Q: What are the target and the starting design?

A: The target is tripartite motif-containing protein 2-like from Saccostrea cucullata, possibly a single domain of it: MCENRNLDICGADCEAQAVVVVNQAGTPQFKYTGHPSTTKEEKFYPHGITTDSQSLILIADYYNKSVHIIDQDGQFLRFINKCDLENPWSLCVDTRDNLFVAENMSCKVKKIKYL

The starting antibody Fv, numbered sequentially along each chain, is: VH: QVQLQQSDAELVKPGASVKISCKASGYKYTIFEMHWVKQKPEQGLEWIGYIESVEGDTKYNEKFKGKATLTADKSSSTAYMQLNSLTSEDSAVYFCKMWHLHYWGQGTTLTVSS VL: DIVMTQSQKFMSTSLGNRVSVTCKASQNIGSYLAWFQQKPGQSPKTLIYSASRRQSGVPDRFTGSGSGTDFTLTINNVQSEDLAEYFCQQDYDLPFTFGGGTKLEIK

Predicted complex (target, then binder):
């Protein structure tokens, strides 16, 4: 769970196959359940979630071996799957918008340029 | 508020090349996936290909490999399609589209005439 | 390539009626189907994506249904501004392909 720069609260719920975003009062803003181009073969399994300096939301999708990038309104922008990600689990963005993705099975951390 | 603004109509001779631009006015991100679609009168729509702005990755419909070249400038939120070795079969309206966000350009009419 | 077939090229209806535009895919495409509206002299406008999800700003009288190979765009309470051509399009597999279109005339 994380707070975005617009003060919304973002939570990943892997059992519900969803990312839920609420405002600071707990009022639902939107629910993201994946994008058709990214979930053809595997169900959306969001675990790690973070935000960046532009209020983009970055989501580690364990089974689809990818990172989803959506905007603060829940619109899908990009799907990162070319970095040979192996079961992305957790992620963070540093103050310079460098994305770091921890992989569950390989125990590696990969640095990704996503902008 | 986001508008895809395409370059003006073109009238060109066979054998020439043309470069059509598509600018995402009011779009605040550098990340986009721009698709291009051809429409001939009474023949419907054909998907040409796409470009992803961050790494410049492209995919083309096999029919358009060698005909179309897609490029993008993410800092200006602008995509380009160059069409080479033009013939009368290339006369059509060409649209850009941000596929996932469903913004469509207004279309660019290309007329290839001797 | 996946062939998208719209068997009705022309349809005619009256204001207030319900009309259904059909589209058939040559193979199972799940729900990877969109519907577009194109008015004369204009660019296409996305009405429906993912078979049944209405694009923002599209009136709720437009609904999409179906999955697999058979898809339907239903227009309830047809308005005069619905005079247009309607296209289906699959985004399941490259190259993405479009149906031949259905022109809706309103008497």
């Amino acid at each position: 769970m994380c707070e975005n720069r617009n003060l919304d609260i973002c939570g990943a719920d892997c059992e519900a196959q969803a990312v839920v975003v609420v405002n600071q009062a707990g009022t639902p803003q939107f629910k993201y359940t994946g994008h058709p181009s990214t979930t053809k073969e595997e169900k959306f399994y969001p675990h790690g979630i973070t935000t960046d300096s532009q209020s983009l939301i970055l989501i580690a999708d364990y089974y689809n071996k990818s990172v989803h990038i959506i905007d603060q309104d829940g619109q899908f922008l990009r799907f990162i799957n070319k970095c040979d990600l192996e079961n992305p689990w957790s992620l963070c963005v540093d103050t310079r918008d460098n994305l770091f993705v921890a992989e569950n099975m390989s125990c590696k951390v990969k640095k990704i340029k996503y902008l | 508020q986001v508008q895809l603004q395409q370059s003006d109509a073109e009238l060109v001779k066979p054998g020439a090349s043309v470069k059509i631009s598509c600018k995402a006015s009011g779009y605040k991100y550098t990340i986009f996936e721009m698709h291009w679609v051809k429409q001939k009168p009474e023949q419907g729509l054909e998907w040409i290909g796409y470009i992803e702005s961050v790494e410049g990755d492209t995919k083309y419909n096999e029919k358009f490999k060698g005909k179309a070249t897609l490029t993008a400038d993410k800092s200006s939120s602008t995509a380009y399609m160059q069409l080479n070795s033009l013939t009368s079969e290339d006369s059509a309206v060409y649209f850009c589209k941000m596929w996932h966000l469903h913004y469509w350009g207004q279309g660019t009419t290309l007329t290839v005439s001797s | 390539d996946i062939v998208m077939t719209q068997s009705q090229k022309f349809m005619s209806t009256s204001l207030g009626n319900r009309v259904s535009v059909t589209c058939k895919a040559s193979q199972n495409i799940g729900s990877y189907l969109a519907w577009f509206q194109q008015k004369p002299g204009q660019s296409p406008k996305t009405l429906i994506y993912s078979a049944s999800r209405r694009q923002s700003g599209v009136p709720d009288r437009f609904t999409g249904s179906g999955s697999g190979t058979d898809f339907t765009l239903t227009i309830n309470n047809v308005q005069s501004e619905d005079l247009a051509e309607y296209f289906c399009q699959q985004d399941y597999d490259l190259p993405f392909t479009f149906g031949g279109g259905t022109k809706l005339e309103i008497k």

Nothing here has been made or tested; all structures and binding effects are computed.

Q: Where does the antibody sit?

A: Heavy-chain CDR-H1 and CDR-H3 cover the target's F76 and L77, while acidic CDR-H2 residues meet its R78 and K82. The light chain reaches the target loop around P36.

Q: How does heavy-chain H100D affect the favourability of binding?

A: Predicted favourability falls sharply, so the start remains the working design. This CDR-H3 histidine packs against the target's H35 and F76; with aspartate, no reliable pose emerges. A small, charged group probably replaces the ring poorly among aromatic neighbours.

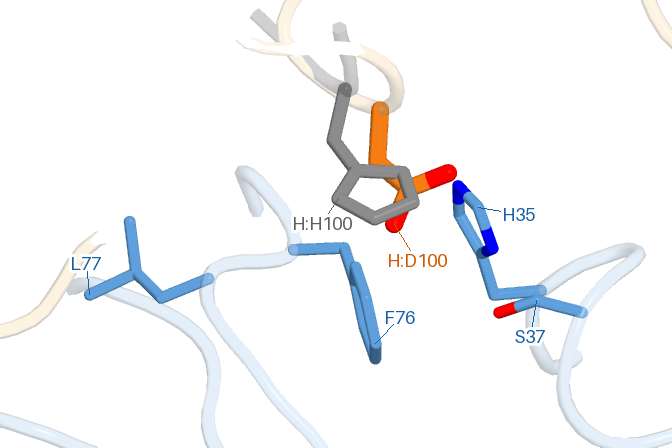
Heavy-chain H100D near target H35, F76 and L77, with the old side chain gray, the new one orange and target residues blue. Each close-up shows one of several predicted models, with close polar atoms joined by dashes; a bond that most other predictions lack is treated as absent in the text.

Q: Is heavy-chain E55D with L101G a gain, a loss or neutral?

A: A predicted gain, and it becomes the working design. In CDR-H2, position 55 gives up its salt bridge to target R78 and only grazes K82. In CDR-H3, leucine's packing on target Q75 and L77 gives way to a backbone hydrogen bond from glycine to Q75. The pose shifts: heavy-chain E33 and W99 engage target H35, while E52 leaves R78. Removing bulk may let the antibody settle differently, but neither mutation is isolated.

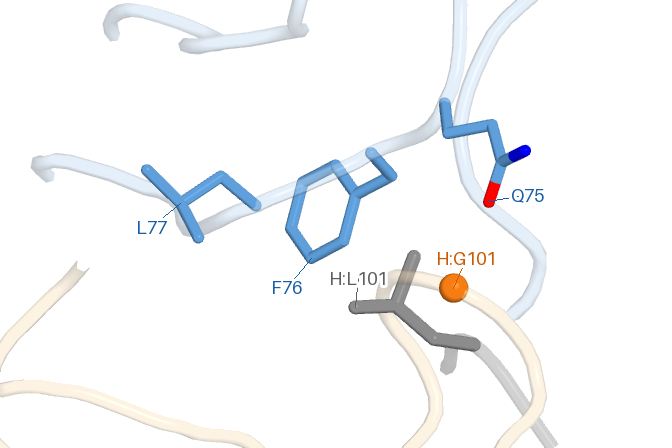
Heavy-chain L101G beside target Q75, F76 and L77.

Q: Suppose light-chain Y32W and D93S go in. What happens?

A: Predicted binding stays about level, and neither is kept. The larger ring in CDR-L1 extends its contact from target P36 to G34 and H35, but serine in CDR-L3 loses aspartate's salt bridge to K40. The effects may cancel.

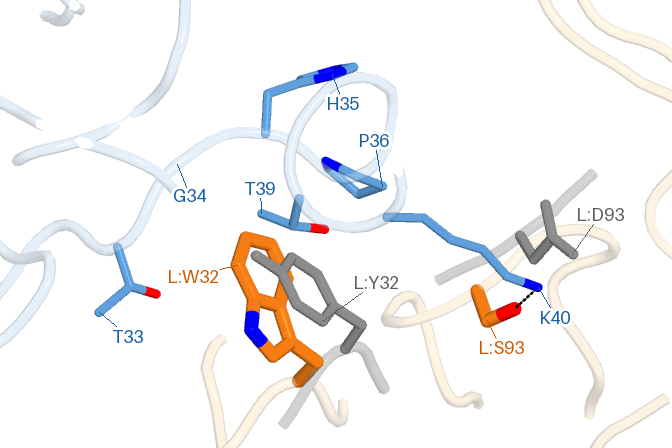
Light-chain Y32W and D93S with target G34, H35, P36 and K40.

Q: Does heavy-chain D55I with light-chain Y49L weaken the interaction?

A: Yes, greatly, in the prediction, and both are dropped. Previously D55 lies at the edge of target K82 and framework Y49 rests against Q75; afterwards the antibody has no dependable placement. Losing an acid near lysine or a ring against glutamine could be responsible.

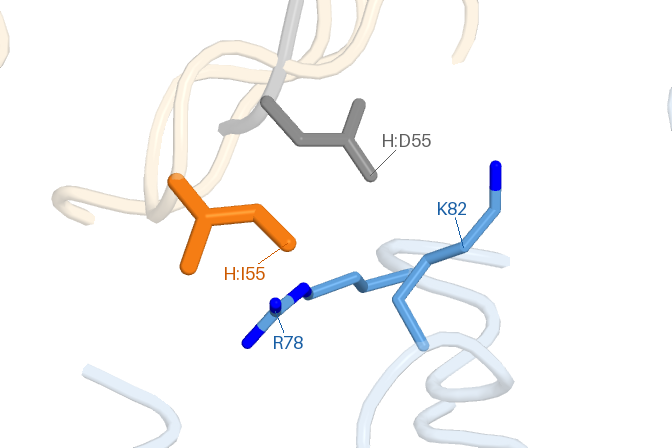
Heavy-chain D55I near target R78 and K82.

Q: What does heavy-chain I31V do to favourability?

A: It is predicted to rise, and valine joins the working design. This CDR-H1 isoleucine touches target L77, R78 and L115, whereas valine keeps only R78. Meanwhile, light-chain Y32 gains a hydrogen bond to the target's G34 backbone, and Y49 to Q75. Trimming one carbon may let the whole Fv seat better.

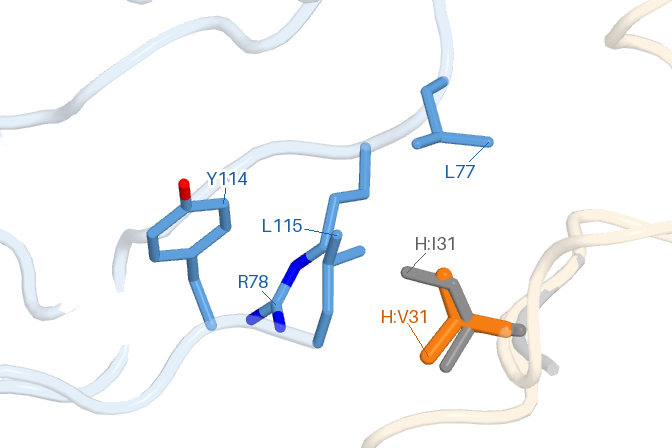
Heavy-chain I31V among target L77, R78 and L115.

Q: How would you label light-chain D91E?

A: Neutral by prediction, so aspartate stays. The longer acid in CDR-L3 loosens contact with target P36, while heavy-chain H100 picks up F76. Proline offers no charge to pair with, which may explain the indifference.

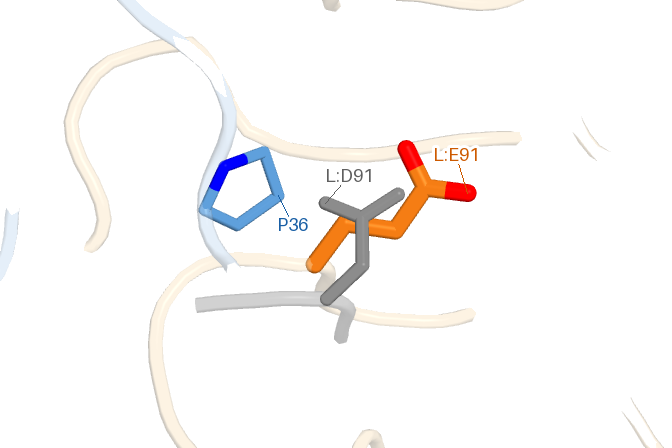
Light-chain D91E beside target P36.

Q: What happens with light-chain Y32V and D91H?

A: Computed binding decreases steeply, and the working design stands. Both positions still touch target P36, but valine lacks tyrosine's hydrogen bonds to T33 and the G34 backbone. Light-chain Y49 also loses its bond to Q75. The missing ring is a plausible cause, though the histidine may contribute.

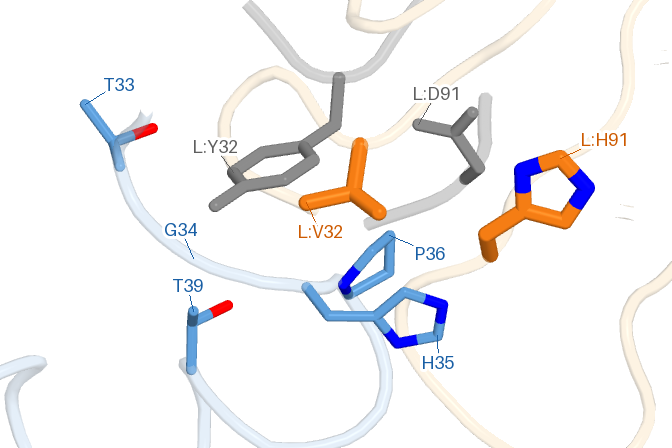
Light-chain Y32V and D91H with target T33, G34 and P36.

Q: Does heavy-chain E33I with W99E weaken binding?

A: No, the modelled interaction tightens, and both carry forward. In CDR-H1, position 33 trades a hydrogen bond to target H35 for packing on R78. Glutamate at 99 in CDR-H3 takes over bonding to H35 and retains tryptophan's contact with F76, though not P36. Heavy-chain E52 also gains a salt bridge to K82. The mutations may be complementary, relocating the acid while putting a hydrocarbon against arginine's long stem.

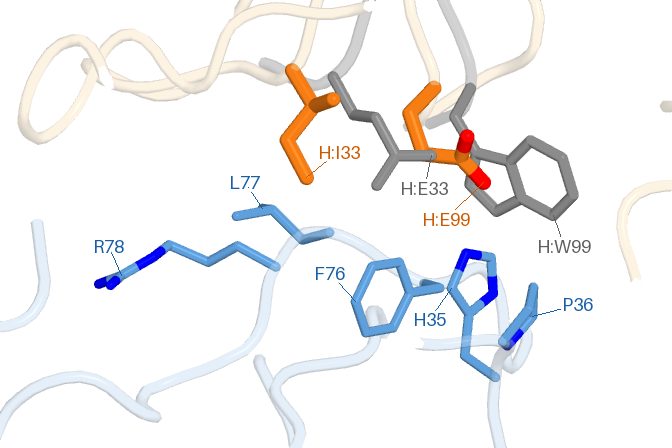
Heavy-chain W99E and E33I with target H35, P36, F76 and R78.

Q: How is favourability affected by light-chain Y32W with D91N?

A: It goes up in the prediction, making this the working design. Tryptophan adds target G34 to tyrosine's contacts with H35 and P36. Asparagine, like aspartate, only skims the loop. Light-chain R53 gains a hydrogen bond to the target's K31 backbone, while Y49 loses its bond to Q75. Broader ring coverage or removing a charge may help; the earlier Y32W variant has a different partner and background, so cannot settle which.

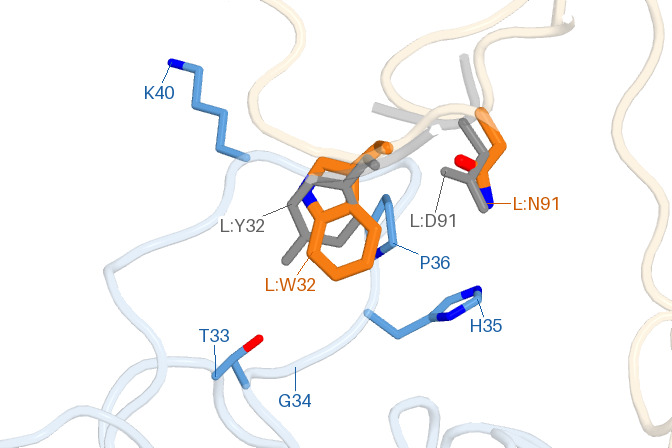
Light-chain Y32W and D91N with target G34, H35 and P36.

Q: Gain, loss or neutral for light-chain Y92M?

A: Neutral, as computed, and it is not adopted. Either side chain merely brushes target P36, so this CDR-L3 position seems peripheral.

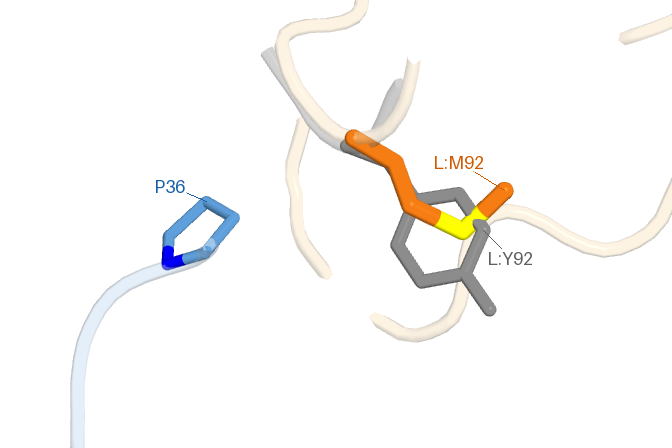
Light-chain Y92M near target P36.

Q: Say heavy-chain E99W and H102Y are introduced. What follows?

A: Predicted binding drops a long way, so both are discarded. Tryptophan adds target H35 to glutamate's contact with F76, and tyrosine packs on Q75, which histidine hardly reaches. These added contacts do not explain the loss, although extra bulk in CDR-H3 or the missing acid might.

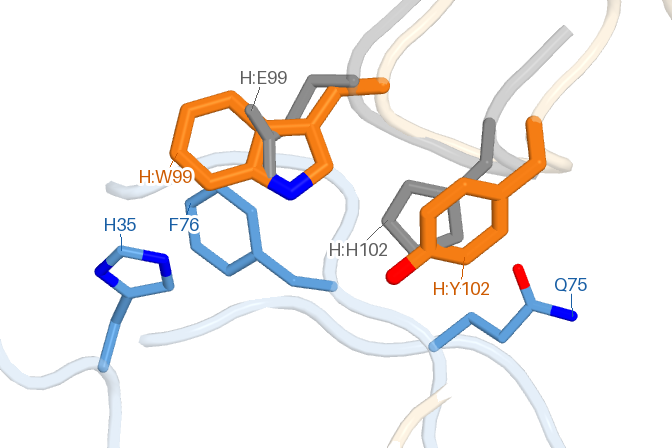
Heavy-chain E99W and H102Y with target H35, Q75 and F76.

Q: Is the interaction weakened by heavy-chain V31Y with I33L?

A: Yes, it is predicted to be much weaker, and neither stays. Position 31 moves from target L115 to L77 and R78, while leucine loses isoleucine's hold on R78. Heavy-chain E52 and D55 both lose salt bridges to K82. A large ring or altered branching in CDR-H1 may displace neighbouring CDR-H2.

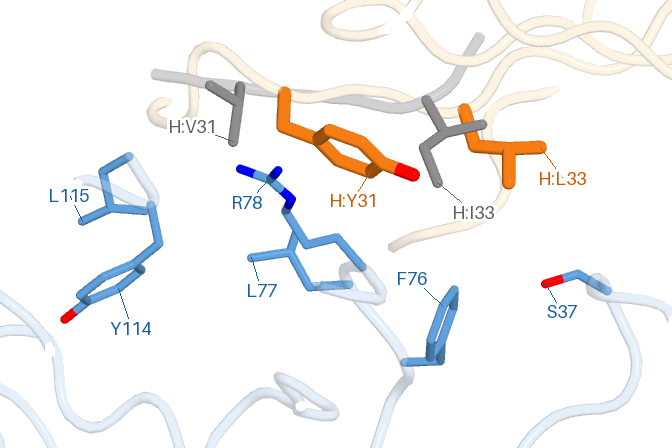
Heavy-chain V31Y and I33L with target L77, R78 and L115.

Q: How does favourability respond to heavy-chain D57K?

A: It is expected to go down, so aspartate is retained. D57 in CDR-H2 packs against target K82 and forms a salt bridge with it. Lysine finds no lasting contact, and the bridge from heavy-chain E52 disappears too. Repulsion between like charges is the likely reason.

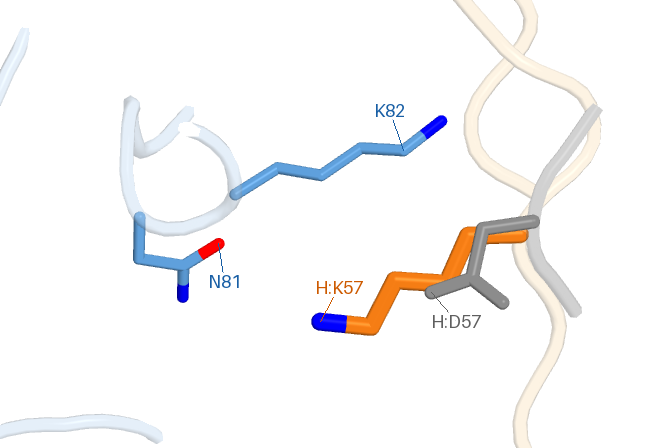
Heavy-chain D57K near target N81 and K82.

Q: Which label fits heavy-chain Y50T with light-chain N91Y?

A: Neutral in the model, leaving the working design unchanged. Threonine in CDR-H2 loses tyrosine's faint contact with target T38, while the new light-chain ring packs on H35 and P36, which asparagine only grazes. Both effects may be small, or they may offset each other.

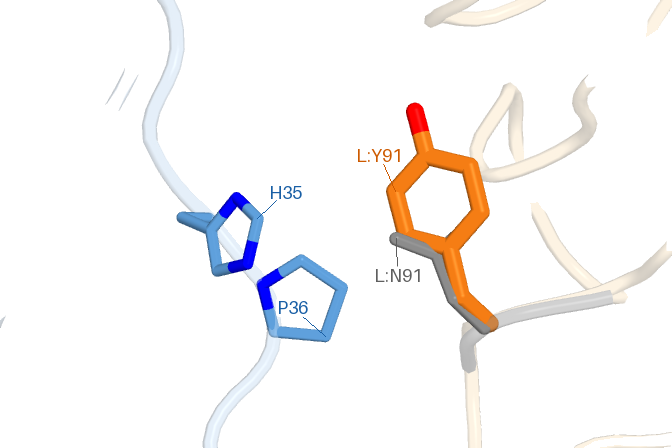
Light-chain N91Y beside target H35 and P36.

Q: And what happens on introducing heavy-chain Y50K with E52T?

A: Predicted binding decreases greatly, and both are left out. Position 50 loses its slight touch on target T38, and position 52 its salt bridge to K82. Together they make CDR-H2 less negative, which probably suits this basic patch poorly.

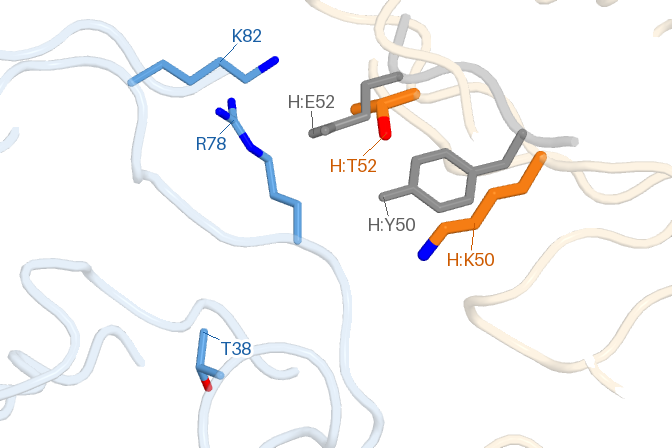
Heavy-chain E52T and Y50K with target T38, R78 and K82.

Q: Which design is best overall?

A: The one with heavy-chain I31V, E33I, E55D, W99E and L101G, plus light-chain Y32W and D91N. Its interface is confidently modelled, and its predicted binding is far better than the start's: VH: QVQLQQSDAELVKPGASVKISCKASGYKYTVFIMHWVKQKPEQGLEWIGYIESVDGDTKYNEKFKGKATLTADKSSSTAYMQLNSLTSEDSAVYFCKMEHGHYWGQGTTLTVSS VL: DIVMTQSQKFMSTSLGNRVSVTCKASQNIGSWLAWFQQKPGQSPKTLIYSASRRQSGVPDRFTGSGSGTDFTLTINNVQSEDLAEYFCQQNYDLPFTFGGGTKLEIK

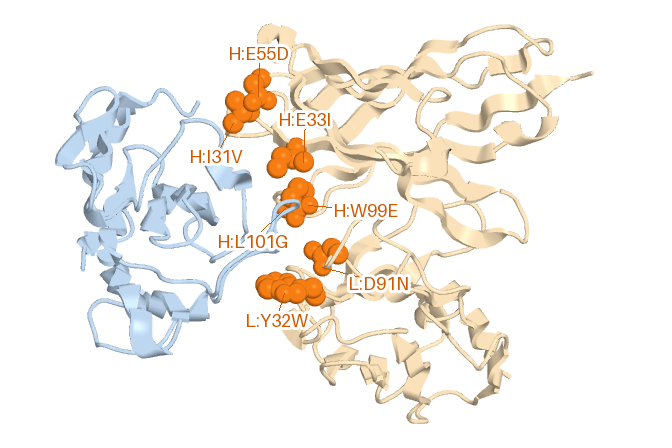
The final complex, with the target pale blue, the antibody pale orange and side chains that differ from the start as orange spheres.

Q: What does this target want from a binder?

A: The predictions favour acids at heavy-chain 52, 55 and 57 around target K82, and compact, branched hydrophobic residues nearby: V31 against L115 and I33 against R78. In CDR-H3 they favour E99 beside target F76, H100 hydrogen bonding to D71 and packing along Q75 to L77, and G101 bonding to Q75 through its backbone. Heavy-chain Y29 stays against target L56 and L77, though it is never varied.

In the light chain, they favour a large ring at 32 over target G34 to P36, with Y49 retained against Q75; positions 91 and 92 appear more tolerant.

They argue against lysine at heavy-chain 57 and aspartate at 100. More tentatively, because the evidence comes from paired mutations, they disfavour removing the other CDR-H2 acids, placing bulky rings at heavy-chain 31, 99 or 102, and shrinking light-chain 32 or 49.